# Reading an antibody interface on a DUF5618 protein

The starting design is an antibody Fv that sits across a mostly helical face of its target, a DUF5618 domain-containing protein from the Bacteroidota/Chlorobiota group. All structures and outcomes here are computed, with no affinity measurement behind them.

Target: MSQEELQETKQKNYAEAIRYMDNAKETLKKAGKENNQYSDCKYVRIACGTAYNGVLIALDAYLLLKGVEKKSRKSIEYYREQIGKIDKKLLNRLNIAYKVLHLEGYYDGILDARTVKDSFDEAYLIIDYIKPA

Starting design: VH: DVQLQESGPSLVKPSQTLSLTCSVTGDSTIIVGVSWIRKFPGNRLEYMGYVLYDGDINYNPSLKSRISITRDTSKNQYYLDLNSVTTEDTATYYCANVNVKYWGQGTLVTVSA VL: DIVLTQSPATLSVTPGNSVSLSCRASQSVNSLLHWYQQKSHESPRLLIKYASQLFSGIPSRFRGRGRGTRFRLSINSVETEDFGMYFCQQYFYFPSTFGGGTKLEIK

In silico complex, binder last:
Amino acid sequence: MSQEELQETKQKNYAEAIRYMDNAKETLKKAGKENNQYSDCKYVRIACGTAYNGVLIALDAYLLLKGVEKKSRKSIEYYREQIGKIDKKLLNRLNIAYKVLHLEGYYDGILDARTVKDSFDEAYLIIDYIKPA
Amino acid sequence: DVQLQESGPSLVKPSQTLSLTCSVTGDSTIIVGVSWIRKFPGNRLEYMGYVLYDGDINYNPSLKSRISITRDTSKNQYYLDLNSVTTEDTATYYCANVNVKYWGQGTLVTVSA
Amino acid sequence: DIVLTQSPATLSVTPGNSVSLSCRASQSVNSLLHWYQQKSHESPRLLIKYASQLFSGIPSRFRGRGRGTRFRLSINSVETEDFGMYFCQQYFYFPSTFGGGTKLEIK
């Protein structure tokens, strides 16, 4: 992949991942908030799922930039295996993001606004791996 | 509400496989997976691992060579297999929903010759 | 693995008095720390999620605080049904880990 192709890949996928995060934040506004707790966990669940998909977009781009062959169907085990061969710190961040955005956020719903904020911060830490120069 | 119930043998011999079943009843639509947790004599709790209804799994690295967690979504049942047990595996075994909000009653498994 | 250290190991209290239990993590777990109560012959019962979020059906005399590495569970005006074991659990890192517990007993 040429240097121009690398930068175009970063720019395109970073912008898309950020668009997912912006959409997740807009969805969070619909949840309502009182005393640092969200009122409607349905919107928190949707927002966390959207943020998690933003993370996956970033990871797909990251693997492409590292020369990993694209697969049509990707499980969390696939990402753990491929990321673990390349970057142990990113693997740790992936496992945290999976826990807080997917298991807790999407499947259960988080009402504590501080915890949701921290969960979104984990998504941005991963997305920054493909941030253009 | 949802109920989780562990079942299986209370006595297992060393070197055998400990096998437990978690049955989920009630409002099972809020259960997307099950975690297994055990409590040793002396009140030490250990998170063993989880399985989601879609098959995603993760195991405590301390158990990875010996543990298998599976499920049968048609029966709303989740299974724990722990191979090659020793007396150190004597504990009360709990299943819980994956987020550990709802716990089963627990079942004491003694590993003894 | 993240080590959670609970203190004190045992706390003797007369009903009506207030108590505070401590949980310290070996590294930051943000707010992903939960508190459970376990009475004799019962399974654990979730009291507090995310350090400070009271679980449905739990009396308001229970309060949790903390973030990062230092967490506390407070019980205002302890009632006789409150005696038992209290555990903290972190969910930030896999595997999840538990503290060693604090036994709350009648003085």
């Amino acid at each position: 992949m040429s240097q121009e192709e690398l930068q175009e890949t970063k720019q395109k996928n970073y912008a898309e991942a950020i668009r997912y995060m912006d959409n997740a934040k807009e969805t969070l506004k619909k949840a309502g908030k009182e005393n640092n707790q969200y009122s409607d966990c349905k919107y928190v669940r949707i927002a966390c799922g959207t943020a998690y998909n933003g993370v996956l977009i970033a990871l797909d781009a990251y693997l492409l930039l590292k020369g990993v062959e694209k697969k049509s169907r990707k499980s969390i085990e696939y990402y753990r295996e491929q990321i673990g061969k390349i970057d142990k710190k990113l693997l740790n961040r992936l496992n945290i993001a999976y826990k807080v955005l997917h298991l807790e956020g999407y499947y259960d719903g988080i009402l504590d606004a501080r915890t949701v904020k921290d969960s979104f911060d984990e998504a941005y830490l991963i997305i920054d791996y493909i941030k253009p120069a | 509400d949802v109920q989780l119930q562990e079942s299986g043998p209370s006595l297992v011999k060393p070197s055998q496989t400990l096998s437990l079943t978690c049955s989920v009843t009630g409002d099972s639509t809020i259960i997307v997976g099950v975690s297994w947790i055990r409590k040793f004599p002396g009140n030490r709790l250990e998170y063993m691992g989880y399985v989601l209804y879609d098959g995603d799994i993760n195991y405590n690295p301390s158990l990875k060579s010996r543990i298998s967690i599976t499920r049968d979504t048609s029966k709303n049942q989740y299974y724990l297999d722990l191979n090659s047990v020793t007396t150190e595996d004597t504990a009360t075994y709990y299943c819980a929903n994956v987020n550990v909000k709802y716990w089963g009653q627990g079942t004491l498994v003694t590993v003894s010759a | 693995d993240i080590v959670l250290t609970q203190s004190p190991a045992t706390l003797s209290v007369t009903p009506g008095n207030s108590v505070s239990l401590s949980c310290r993590a070996s590294q930051s777990v943000n707010s992903l720390l939960h508190w459970y109560q376990q009475k004799s012959h019962e399974s654990p019962r979730l009291l507090i999620k995310y350090a400070s979020q009271l679980f449905s059906g739990i009396p308001s005399r229970f309060r949790g605080r903390g973030r990062g590495t230092r967490f506390r569970l407070s019980i205002n005006s302890v009632e006789t049904e409150d005696f038992g074991m209290y555990f903290c659990q972190q969910y930030f890192y896999f595997p999840s880990t538990f503290g060693g517990g604090t036994k709350l007993e009648i003085k």

Binder residues carry H: for the heavy chain or L: for the light chain, and target residues have no prefix. Numbering runs sequentially along each chain.

The heavy chain covers L103 and Y107 and reaches R80 with H:D56. The light chain lies over I96, V100 and the stretch from I110 to D118. Both chains meet the acidic pair E104 and D108. Each candidate is built from and compared with the reference, the best design so far, which at first is this one.

## CDR-H2 and the light-chain aromatics

What happens with H:I57→L + L:Y50→K?

Result: a large predicted loss, and the reference stays. In CDR-L2, L:Y50 hydrogen-bonds to E104 and rests against I110 and T115, while H:I57 in CDR-H2 only grazes E77 and R80. Lysine might seem suited to an acidic neighborhood, but it lacks the ring's broad surface. The candidate has no reliable modelled placement, so its contacts cannot show which mutation is responsible.

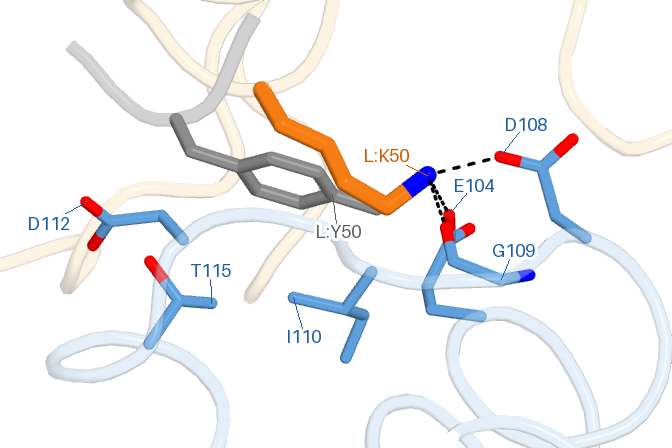
L:Y50→K near target E104, I110 and T115, with the old side chain gray, the new one orange and target residues blue, as in every close-up. Throughout, dashed lines are the polar contacts of just the one model drawn; the discussion ignores those that don't recur across predictions.

How does H:I57→E + L:Y50→I fare at the same positions?

Result: the calculation strongly disfavors it. Isoleucine is hydrophobic but cannot make the tyrosine's hydrogen bond, and glutamate at H:57 brings a negative charge near both E77 and R80. Again no trustworthy complex emerges, and either change could be the cause.

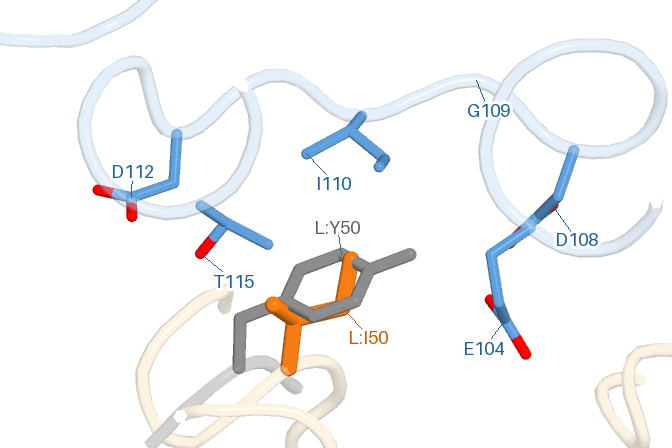
L:Y50→I with target E104, D108, I110 and T115.

What about H:D56→W + L:F92→S?

Result: the predicted loss is large. H:D56 in CDR-H2 touches I76, forms a salt bridge with R80 and hydrogen-bonds to Y98, although it lies near the like-charged E77. L:F92 in CDR-L3 leans on I96. The candidate puts a bulky ring into a polar site and takes one from a hydrophobic site. Its position on the target is unresolved, so both explanations remain inferences.

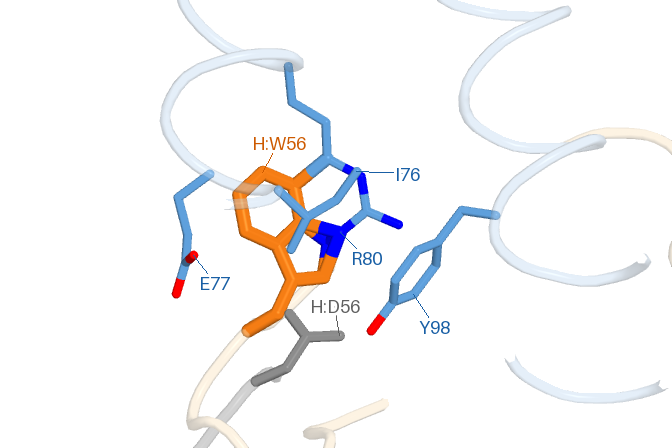
H:D56→W among target I76, E77, R80 and Y98.

## The edges of CDR-L3 and CDR-L2

Does H:V32→A + L:F94→E change the picture?

Result: a predicted gain, and this candidate becomes the reference. In CDR-H1, the smaller H:A32 still touches Y107. In CDR-L3, L:F94 has no stable target contact, whereas L:E94 lies against N95. A charged side chain plausibly suits this polar edge, near K99, better than an idle ring, though the two mutations are not separated. The gain comes even though L:K49 loses its salt bridge with D108.

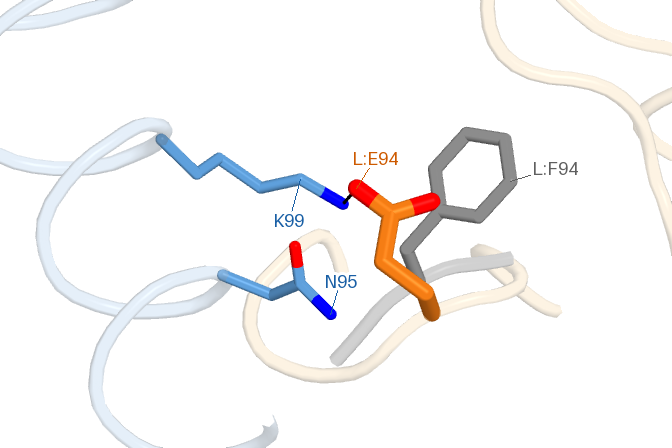
L:F94→E beside target N95 and K99.

How does CDR-L2 respond to L:A51→E + L:Q53→K?

Result: it is heavily disfavored by the calculation. L:A51 only brushes R114, and the glutamate forms a salt bridge there but also approaches the acidic D112. L:Q53 rests on L111 and hydrogen-bonds to the backbone of L111 and D112; the lysine gives this up for a hydrogen bond to Q37. The backbone bond from L:G66 to R114 goes too. The new salt bridge apparently cannot pay for the repulsion and the looser hold on this loop.

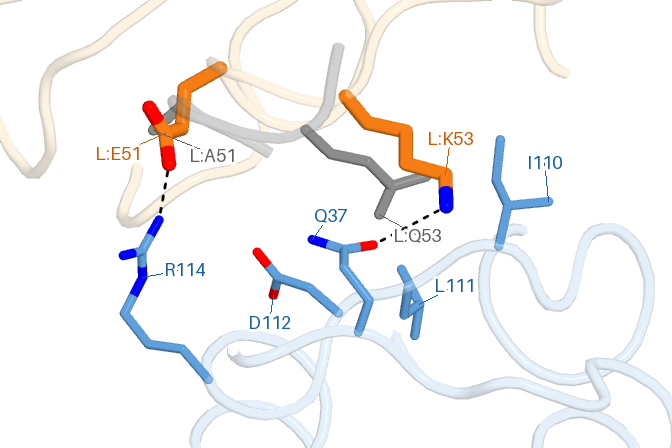
L:A51→E and L:Q53→K with target Q37, L111, D112 and R114.

## CDR-H3, CDR-H2 and CDR-L3

What follows from H:N99→K + L:S52→Y?

Result: a large predicted loss. In CDR-H3, H:N99 hydrogen-bonds to E104 and the L103 backbone and touches D108. Lysine complements the local charge but may be too long to reproduce that arrangement. In CDR-L2, tyrosine adds bulk where L:S52 merely skims D112 and R114. No dependable binding mode is found to test either idea.

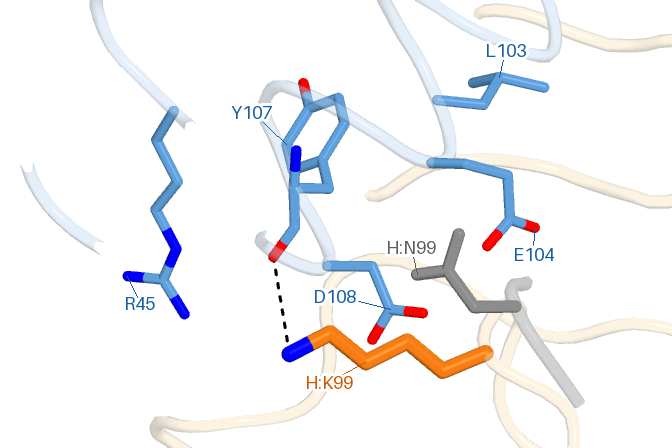
H:N99→K near target L103, E104, Y107 and D108.

And if the mutations are H:D56→G + L:F92→E?

Result: the calculation again comes down strongly against the candidate. Glycine removes the side chain that meets R80 and Y98, and glutamate replaces the ring on I96 with a charge. The model cannot place this complex with confidence. Both candidates that alter L:F92 also alter H:D56, so the blame stays undivided.

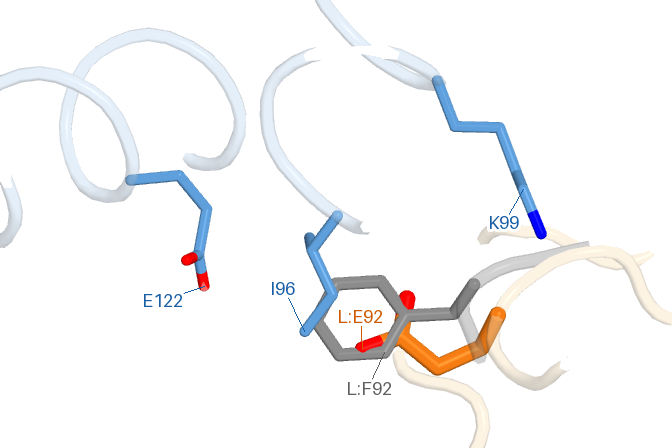
L:F92→E with target I96, K99 and E122.

Where does H:D56→W + L:E94→W land?

Result: far behind the reference, a large predicted loss. One tryptophan displaces the aspartate at R80 and the other the glutamate at N95, and no credible pose results. H:W56 now appears in two poor candidates with different partners, which suggests crowding near I76 and Y98 without proving it.

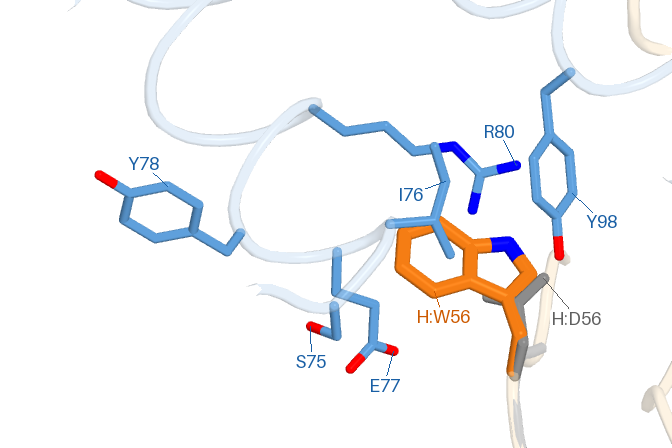
H:D56→W laid onto the earlier design's pose, among target I76, E77, R80 and Y98.

What does H:V100→A + L:E94→F do?

Result: it is disfavored by the calculation, and L:E94 stays. Neither valine nor alanine at H:100 in CDR-H3 holds a lasting target contact. The restored L:F94 loses touch with N95, and H:Y50 slips off L103, while L:K49 regains its salt bridge with D108. This fits a preference for glutamate at L:94, although H:A100 could act indirectly through the shape of its loop.

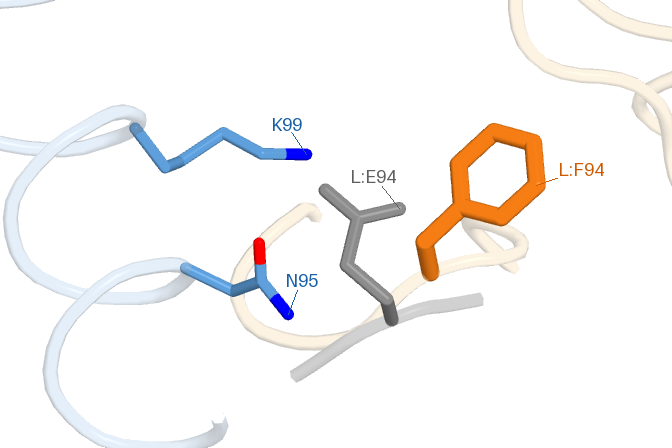
L:E94→F beside target N95 and K99.

## The CDR1 loops and their neighbors

How does H:I30→S + L:L32→F compare?

Result: the calculation favors it, and both mutations enter the reference. H:30 in CDR-H1 makes no persistent target contact before or after. In CDR-L1, L:L32 touches V100, and the larger L:F32 spans V100 and T115. Better filling of that space is a likely reason, though the serine may contribute. H:Y50 gives up its hydrogen bond to R80 along the way.

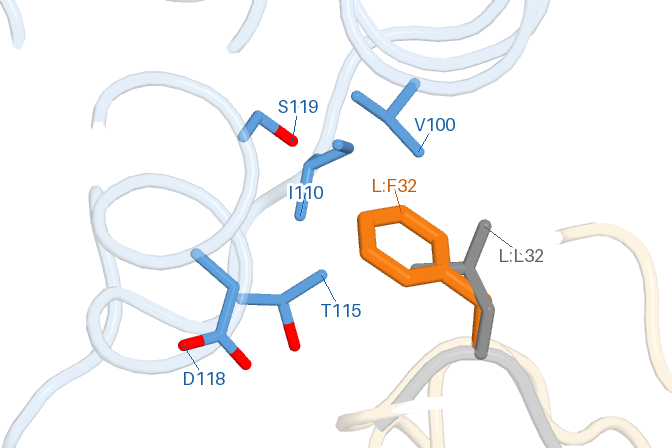
L:L32→F with target V100, I110 and T115.

What comes of H:L52→M + L:Y50→N?

Result: no appreciable predicted change, so the reference is kept. In CDR-H2, methionine extends the leucine's contact with L103 to Y107. L:N50 keeps only T115, losing the tyrosine's contact with I110 and its hydrogen bonds to E104 and, in this reference, D108. Elsewhere, H:Y50 recovers its bond to R80, H:N99 settles against L103 and E104, and L:F92 leaves V100. Gains and losses may cancel. Tyrosine at L:50 is therefore replaceable in this setting, so its removal need not explain the earlier lysine and isoleucine results.

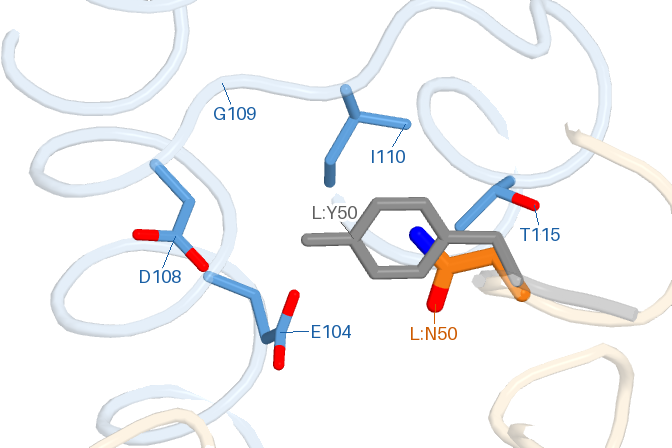
L:Y50→N with target E104, D108, I110 and T115.

What is the effect of H:D56→S + L:S31→G?

Result: the calculation rates it about level with the reference, which stays. H:S56 makes only glancing contact, giving up the R80 salt bridge and Y98 hydrogen bond but also removing the charge near E77. The backbone of H:I57 now bonds to R80. In CDR-L1, glycine loses the hydrogen bond from L:S31 to D118. L:F32 reaches I110, while the bonds from L:Q53 to D112 and L:G66 to R114 disappear. The salt bridge thus looks dispensable, and its loss alone is a poor explanation for the tryptophan and glycine results at H:56.

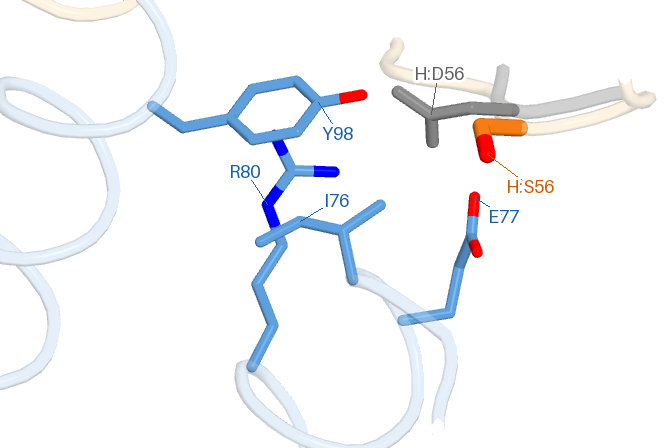
H:D56→S among target I76, E77, R80 and Y98.

How is H:N99→K + L:N30→L received?

Result: with a large predicted loss. H:K99 lies against L103, E104 and D108, but makes neither the asparagine's hydrogen bonds nor a salt bridge. L:L30 in CDR-L1 touches D118 as the asparagine does, now with a nonpolar side chain. L:F32 also reaches D118, and L:K49 switches its salt bridge from E104 to D108. Two poor candidates share H:K99, which points toward the lost hydrogen bonds, though lysine is never tested alone.

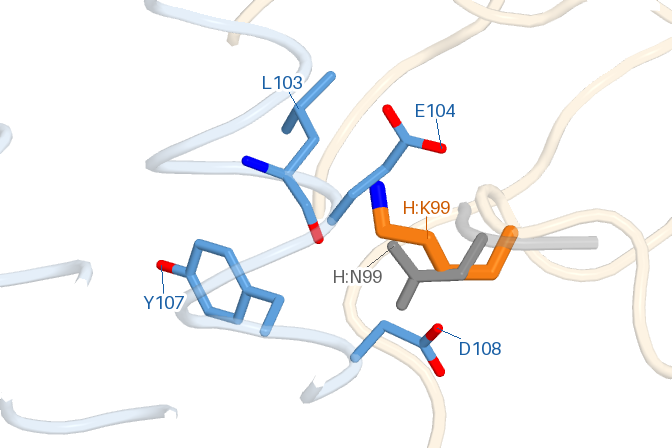
H:N99→K against target L103, E104, Y107 and D108.

## The light chain around V100 and E104

What happens with L:K49→N + L:Y91→S?

Result: a predicted gain, making this the new reference. The framework residue L:K49 loses its salt bridge with E104, and the asparagine only just reaches D108. In CDR-L3, L:Y91 by now lies over L103 and E104; the much smaller serine hydrogen-bonds to E104 instead. L:F32 gains contact with E104, and L:Y50 stops bonding to it. A small donor may fit this site better than a large ring, but the credit belongs to the pair.

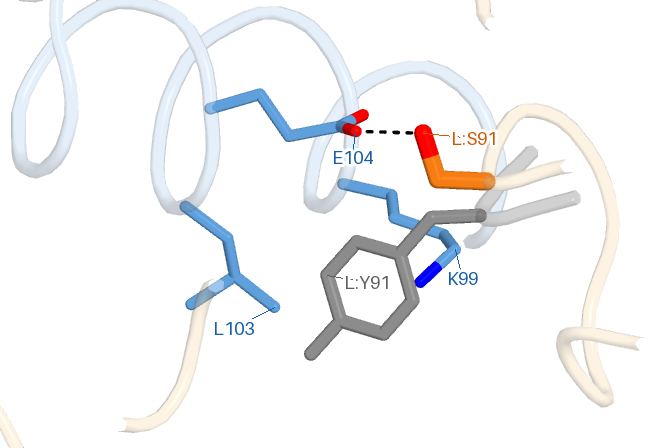
L:Y91→S with target K99, L103 and E104.

And what of L:F32→L + L:Y93→F?

Result: strongly disfavored by the calculation. The leucine retains V100 but loses E104 and T115. In CDR-L3, L:Y93 rests on I96, whereas phenylalanine only skirts I96 and K99. L:S31, L:S52 and the backbone of L:S91 gain hydrogen bonds, but L:Y50 loses its bond to D108, L:F92 leaves V100 and L:S31 sits less snugly on T115. The weaker packing probably outweighs the new bonds. This agrees with the earlier gain from L:F32, although the missing hydroxyl at L:93 may matter too.

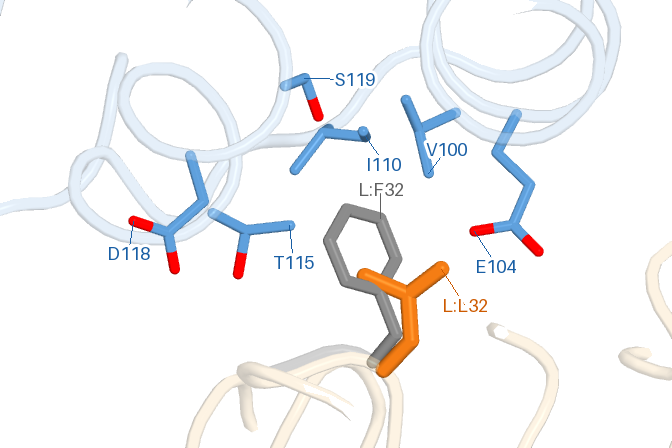
L:F32→L with target V100, E104, I110 and T115.

The best design overall carries H:I30→S + H:V32→A + L:L32→F + L:K49→N + L:Y91→S + L:F94→E. It shows a large predicted gain over the start, and its interface is modelled with confidence.

Final design: VH: DVQLQESGPSLVKPSQTLSLTCSVTGDSTSIAGVSWIRKFPGNRLEYMGYVLYDGDINYNPSLKSRISITRDTSKNQYYLDLNSVTTEDTATYYCANVNVKYWGQGTLVTVSA VL: DIVLTQSPATLSVTPGNSVSLSCRASQSVNSFLHWYQQKSHESPRLLINYASQLFSGIPSRFRGRGRGTRFRLSINSVETEDFGMYFCQQSFYEPSTFGGGTKLEIK

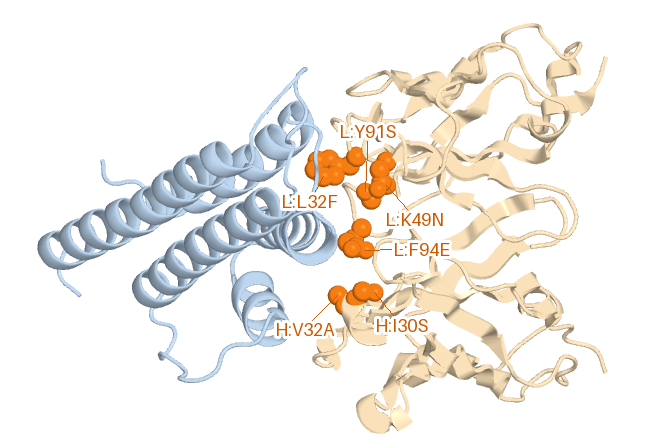
The whole final complex, with the target pale blue, the binder pale orange and side chains that differ from the start as orange spheres.

## What this target asks of a binder

The predictions favor aromatic cover over the target's hydrophobic patches: L:F32 across V100, E104 and T115, L:F92 on I96 and V100, and L:Y93 on I96. On the heavy chain, H:Y50 and H:L52 cover L103, and the small H:A32 suffices at Y107.

Around E104 and D108, they favor well-placed neutral hydrogen bonders: L:S91 to E104, L:Y50 to D108 and H:N99 to the L103 backbone, with H:K101 supplying a salt bridge to D108. At the edges, L:E94 pairs with K99 in the final model and L:R67 with D118, while L:Q53 holds the backbone of L111 and D112. H:56 appears to accept a small polar residue, aspartate or serine.

Since every candidate changes two residues, the warnings are inferences. The predictions argue against tryptophan at H:56, lysine at H:99, aromatics at L:94, shrinking L:F32 and adding charges together at L:51 and L:53. On this surface, they favor a close fit over simply adding opposite charges.